Designing an antibody Fv against a bacterial antibiotic biosynthesis monooxygenase

The most distinctive residue of this site is a lysine on a helix, offering both a positive charge and a long hydrocarbon stem. It belongs to our target, a bacterial antibiotic biosynthesis monooxygenase, and our binder is an antibody Fv. All structures and binding effects here are computed, and none is measured.

Target sequence: MGEIIVNAVLTVKAGLADQVFPILSTVYKATQNEPGCLRYTLHQSIENEHQFMLYEVYQDEAALEAHIASDHYKAYREQIELYLEDRQVTKYVEMTF

Starting design: VH: QVQLQESGPGLVKPSETLSLTCTVSGFSISNHLLHWVRQAPGKGLEWLGVITFFGSAYYNTPFTSRLTISVDTSKNQFSLKLSSVTAADTAVYYCARESKDEIAHWGQGTLVTVSS VL: EIVLTQSPDFQSVTPKEKVTITCRASQSVGKNLHWYQQKPDQSPKLLIKHASTLESGIPSRFSGSGSGTDFTLTINSLEAEDAATYYCQQDLILPWTFGQGTKLEIK

Binder residues carry H: for the heavy chain or L: for the light chain, while target residues have no prefix. Numbering is sequential along each chain.

In the starting model, the lysine, K29, forms salt bridges with H:E98, H:D101 and L:D91. Two helical turns away, F21 sits among H:L33, H:V50, H:T52, H:Y58 and L:L94. Each mutant is built on, and compared with, the best design so far, which we call the working design.

1. We change T to L at position H:52, L to Y at L:92 and L to S at L:94. Originally, H:T52 touches F21, L:L94 touches F21 and P22, and L:L92 lies against T26, K29 and A30, its backbone hydrogen-bonded to T26. With the binder so modified, predicted affinity falls sharply, and we discard the changes. The mutant cannot be placed reliably on the target. Crowding and lost hydrophobic contact are plausible causes, but no single change can be blamed.

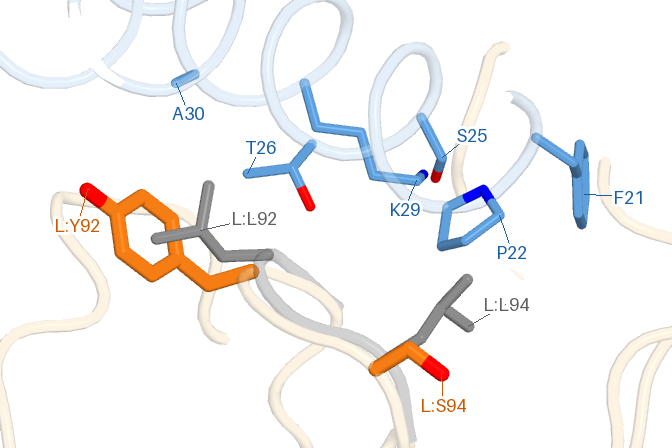
L to Y at L:92 and L to S at L:94 are overlaid on the earlier pose near F21, P22, T26 and K29, with old side chains gray, new ones orange and target residues blue. Dashes in these pictures mark polar contacts in a single prediction; some don't hold up in repeat predictions, and the text doesn't count them.

2. We change E to T at position H:102, where the glutamate has no lasting target contact. As long as this change is included, the binder is predicted to outbind the working design, so we keep it. Threonine only grazes K29, but H:F53 gains L42, H:F54 moves from Q44 to A17 and F21, and L:L92 leaves K29. Removing an unpaired charge from an acidic loop may let the interface settle differently.

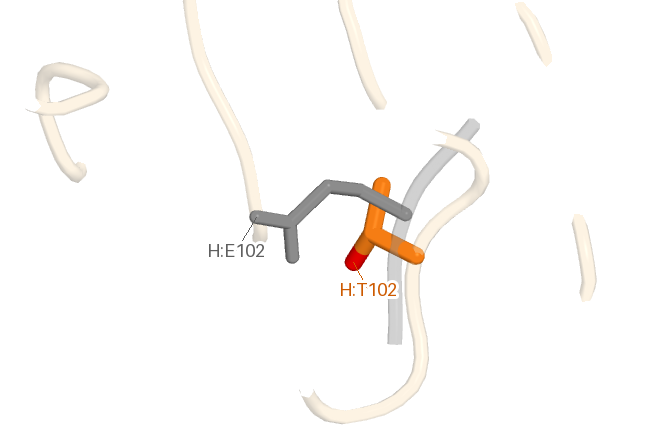
E to T at H:102 is shown, with no target residue near enough to draw.

3. We change S to T at position H:56, where serine hydrogen-bonds to D18. Modelled with the target, the mutant seems no different as a binder, and serine stays. Threonine trades that bond for packing against F21, while H:F54 shifts to Q44 and I46 and H:F53 loses L42. Gains and losses probably cancel.

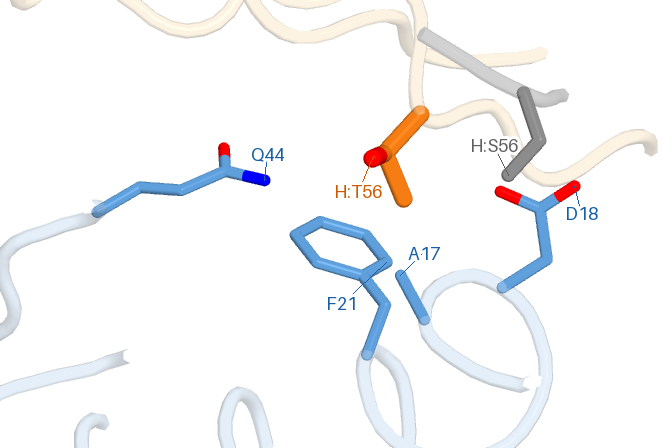
S to T at H:56 appears with A17, D18, F21 and Q44.

4. We change I to V at position L:93, where isoleucine just brushes T26. When it comes to predicted binding, things stay where they were, and we retain isoleucine. Valine brushes T26 too, and L:H50 gains a hydrogen bond to N33. The missing carbon apparently contributes little.

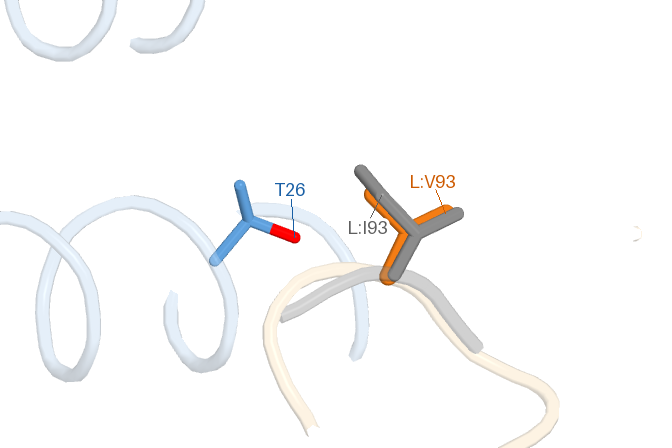
I to V at L:93 appears beside T26.

5. We change G to L at position L:30, where glycine makes no stable contact. Through this change, predicted affinity rises, and leucine joins the working design. It rests against the target's A30, although L:K31 loses contact with N33. The likely gain is that a nonpolar side chain now covers an alanine methyl group that glycine cannot reach.

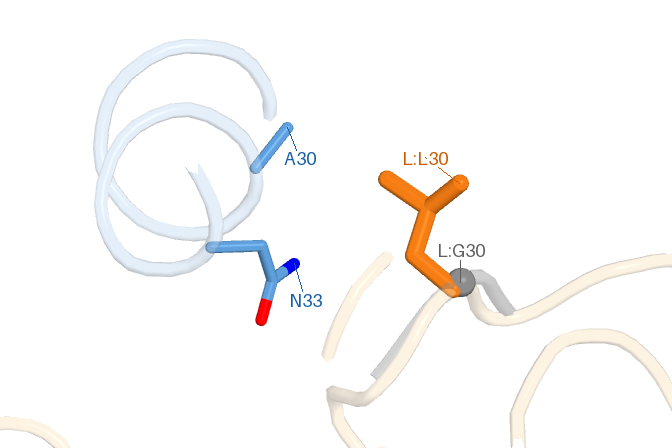
G to L at L:30 appears with the target's A30 and N33.

6. We change F to L at position H:54, whose ring lies against the target's A17, F21 and F52. With leucine included, the binder is expected to track the working design closely, so phenylalanine stays. Leucine touches Q44 instead, while H:V50 gains F21 and L:L92 regains K29. An aromatic ring seems dispensable here.

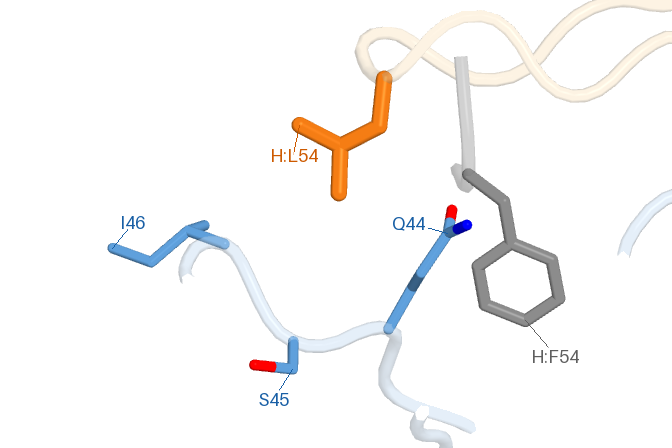
F to L at H:54 appears near Q44, S45 and I46, with the old binder overlaid on the new pose.

7. We change D to Y at position H:101, which touches Y28 and hydrogen-bonds through its backbone to K29. In the modelled complex, this mutant binds about as well, and we leave it aside. Tyrosine preserves both interactions and reaches Q32, while packing around F21 rearranges and L:N32 stops packing against K29. The swap may be tolerated because a backbone bond needs no particular side chain.

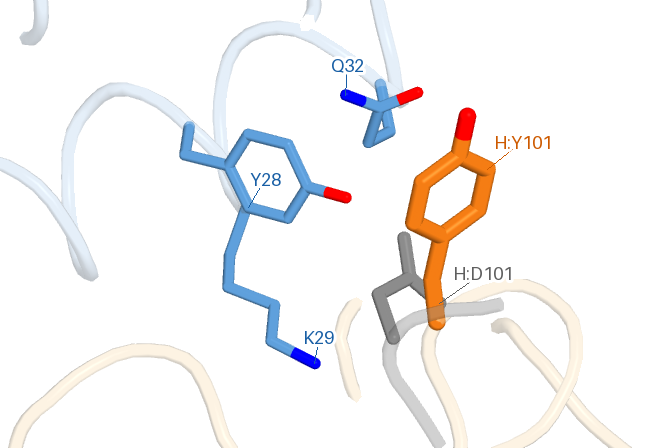
D to Y at H:101 is drawn with Y28, K29 and Q32.

8. We change I to T at position L:93, where isoleucine lightly touches T26. Now, as for predicted binding, it stays level, and the change is not adopted. Threonine makes the same glancing contact, suggesting that polarity matters little at this edge of the interface.

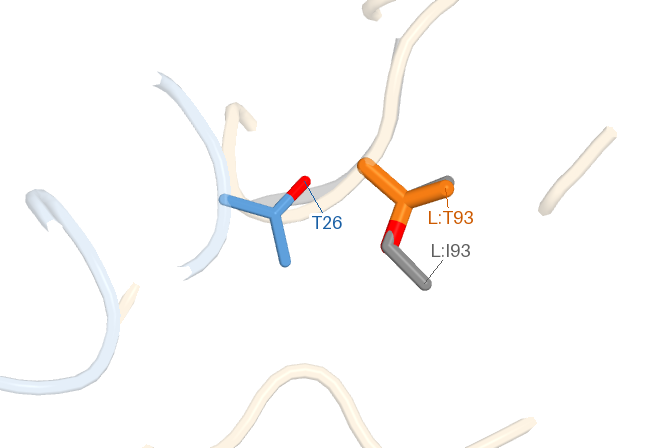
I to T at L:93 is drawn beside T26.

9. We change V to E at position H:50, F to Y at H:54 and D to Y at H:101. The valine grazes F21, the phenylalanine meets A17, F21 and F52, and the aspartate contacts Y28 and K29. Through these changes, predicted affinity falls steeply, and none is kept. No dependable pose emerges. Since H:Y101 is tolerated alone, suspicion falls on a charge beside F21 or a hydroxyl in a nonpolar patch, though the combination itself could be responsible.

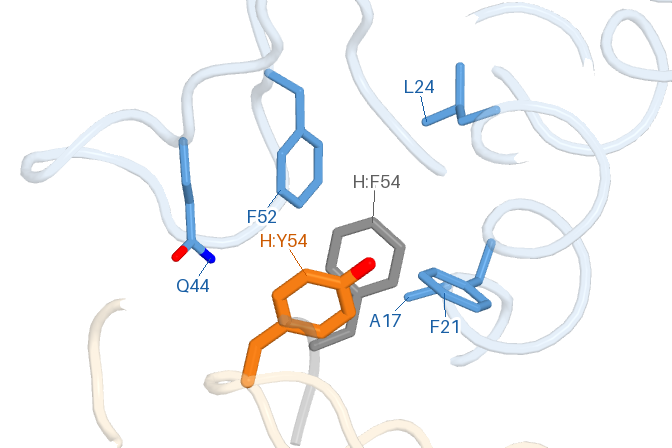
F to Y at H:54 is overlaid on the earlier pose near the target's A17, F21, L24, Q44 and F52.

10. We change S to T at position H:56, I to V at L:93 and W to D at L:96. The serine hydrogen-bonds to D18, the isoleucine brushes T26, and the tryptophan lies against K29. As long as all three changes are included, the binder is predicted to outbind the working design, and we keep them. H:T56 rests on D18 and F21, L:V93 still brushes T26, and L:D96 has no persistent contact. The H:A57 backbone now bonds to D18, H:F54 exchanges A17 for Q44 and I46, and H:F53 loses F21 and L42. The first two changes are neutral alone in an earlier background, so longer-range attraction between L:D96 and K29 is a tempting explanation, but no mutant isolates it.

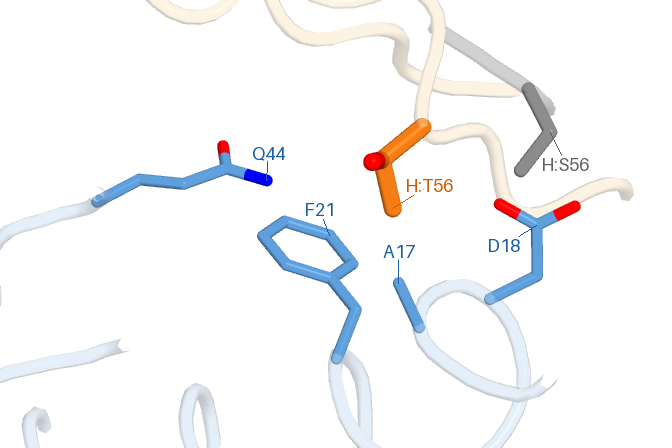
S to T at H:56 is drawn with A17, D18, F21 and Q44.

11. We change T to H at position H:52, T to L at H:56 and L to H at L:92. Both threonines touch F21, H:T56 also meets D18, and L:L92 spans T26, K29 and A30. Modelled with the target, the mutant seems a far weaker binder, and we discard it. H:H52 finds no steady partner, H:L56 meets A17, F21 and F52, and L:H92 retains only A30. Hydrogen bonds to D18, T26 and the K29 backbone disappear. The histidine rings may fit poorly, though we cannot separate the three effects.

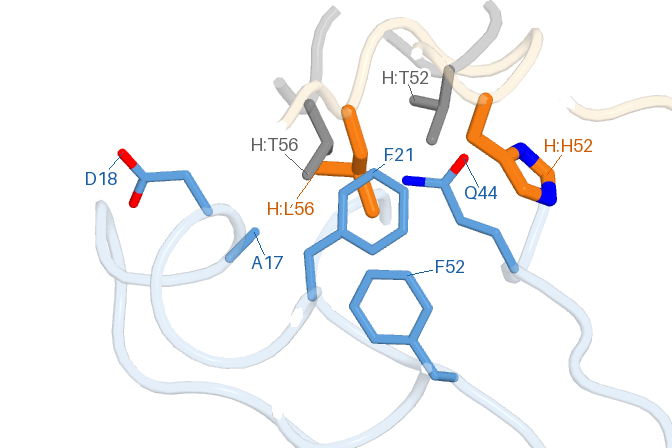
T to L at H:56 and T to H at H:52 appear with the target's A17, D18, F21, Q44 and F52.

12. We change T to S at position H:56, L to I at L:94 and D to L at L:96. Beforehand, H:T56 touches D18 and F21, L:L94 touches F21 and P22, and L:D96 has no regular partner. When it comes to this trio, predicted binding gets worse, so the working design stands. Serine hydrogen-bonds to D18, isoleucine keeps F21 and P22, and L:L96 makes no stable contact. H:A57 loses D18 and H:F54 loses I46, despite new contacts from H:Y58 and H:D101. Partly undoing mutant 10 may explain the decline, but the branching of L:I94 could also matter.

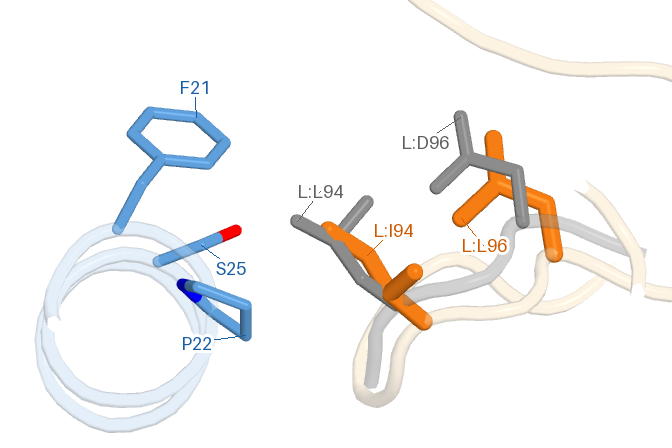
L to I at L:94 and D to L at L:96 appear with F21, P22 and S25.

13. We change N to R at position H:31, where asparagine does not engage the target. With this modification, predicted affinity holds steady, and asparagine stays. Arginine finds no lasting contact either, which probably explains the indifference.

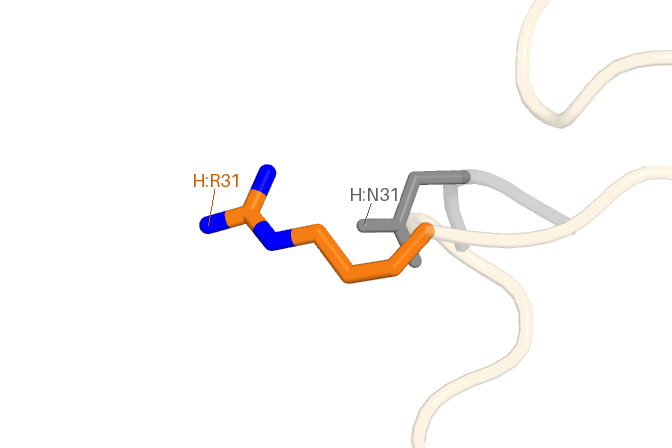
N to R at H:31 is shown, with no target residue close enough to include.

14. We change L to G at position L:30, removing the side chain that rests on A30. As long as glycine is included, the binder is expected to underperform the working design, so leucine remains. The A30 contact vanishes while the others persist, supporting our reading of mutant 5.

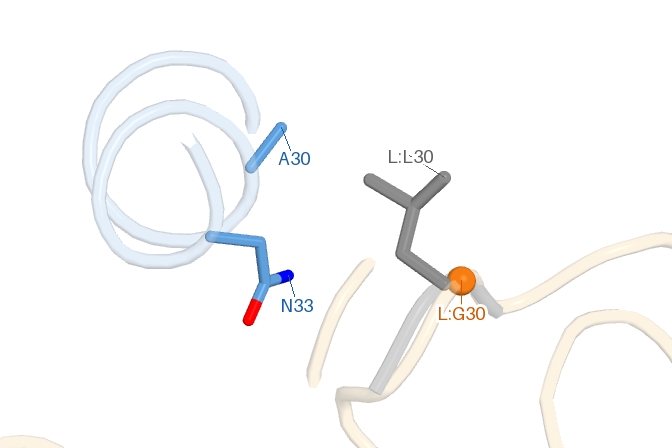
L to G at L:30 is drawn with the target's A30 and N33.

15. We change I to L at position H:103, where isoleucine has no consistent target contact. In the modelled complex, the mutant seems neither stronger nor weaker, and we retain isoleucine. Leucine also stays clear of the target. L:D91 gains a backbone hydrogen bond to K29, perhaps offsetting lost packing of H:D101 against Y28 and L:N32 against K29.

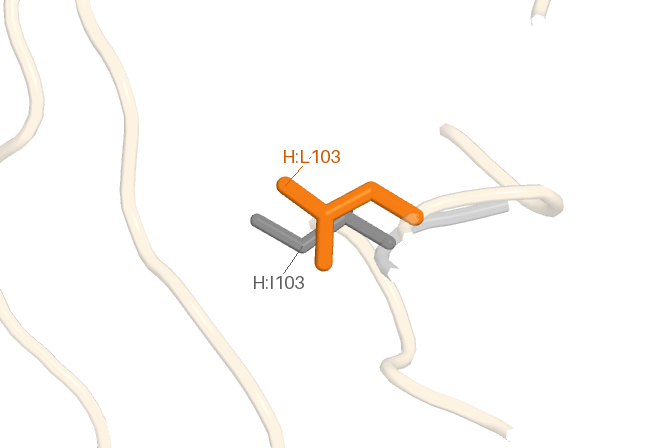
I to L at H:103 is shown, with no target residue within drawing range.

The best design overall is mutant 10, predicted to bind far better than the start and with a confidently modelled interface. It carries S to T at H:56, E to T at H:102, G to L at L:30, I to V at L:93 and W to D at L:96.

Final design: VH: QVQLQESGPGLVKPSETLSLTCTVSGFSISNHLLHWVRQAPGKGLEWLGVITFFGTAYYNTPFTSRLTISVDTSKNQFSLKLSSVTAADTAVYYCARESKDTIAHWGQGTLVTVSS VL: EIVLTQSPDFQSVTPKEKVTITCRASQSVLKNLHWYQQKPDQSPKLLIKHASTLESGIPSRFSGSGSGTDFTLTINSLEAEDAATYYCQQDLVLPDTFGQGTKLEIK

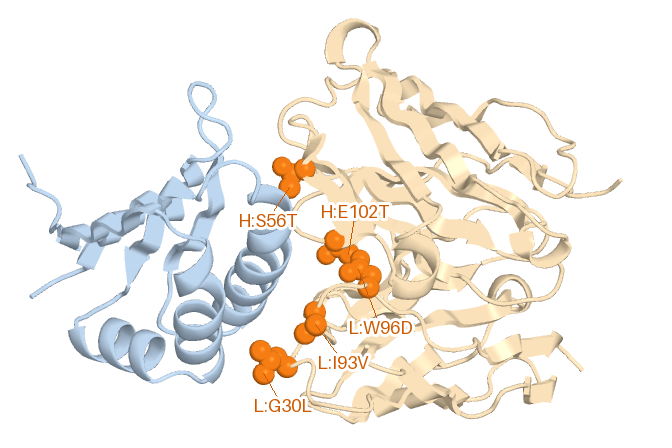
The whole final complex shows the target in pale blue and the binder in pale orange, with side chains that differ from the start as orange spheres.

What does this target want? Around K29, the predictions favor acidic partners, with salt bridges from H:E98 and L:D91, supported by L:N32 hydrogen-bonding to the K29 backbone and N33. Around F21 and P22 they favor uncharged packing from H:L33, H:T52, H:Y58 and L:L94. Leucines at L:92 and L:30 cover the helix from T26 to A30, and the case for L:30 is clearest because it is tested in both directions. Threonine is preferred to glutamate at H:102, whereas H:T56 and L:D96 are supported only in combination.

H:54 accepts either phenylalanine or leucine, and H:31, H:101, H:103 and L:93 tolerate the single changes tried. The predictions argue against glycine at L:30, and against combinations that bring charge or extra bulk to H:50 and H:52 or replace the leucines at L:92 and L:94, although those changes are never tested individually.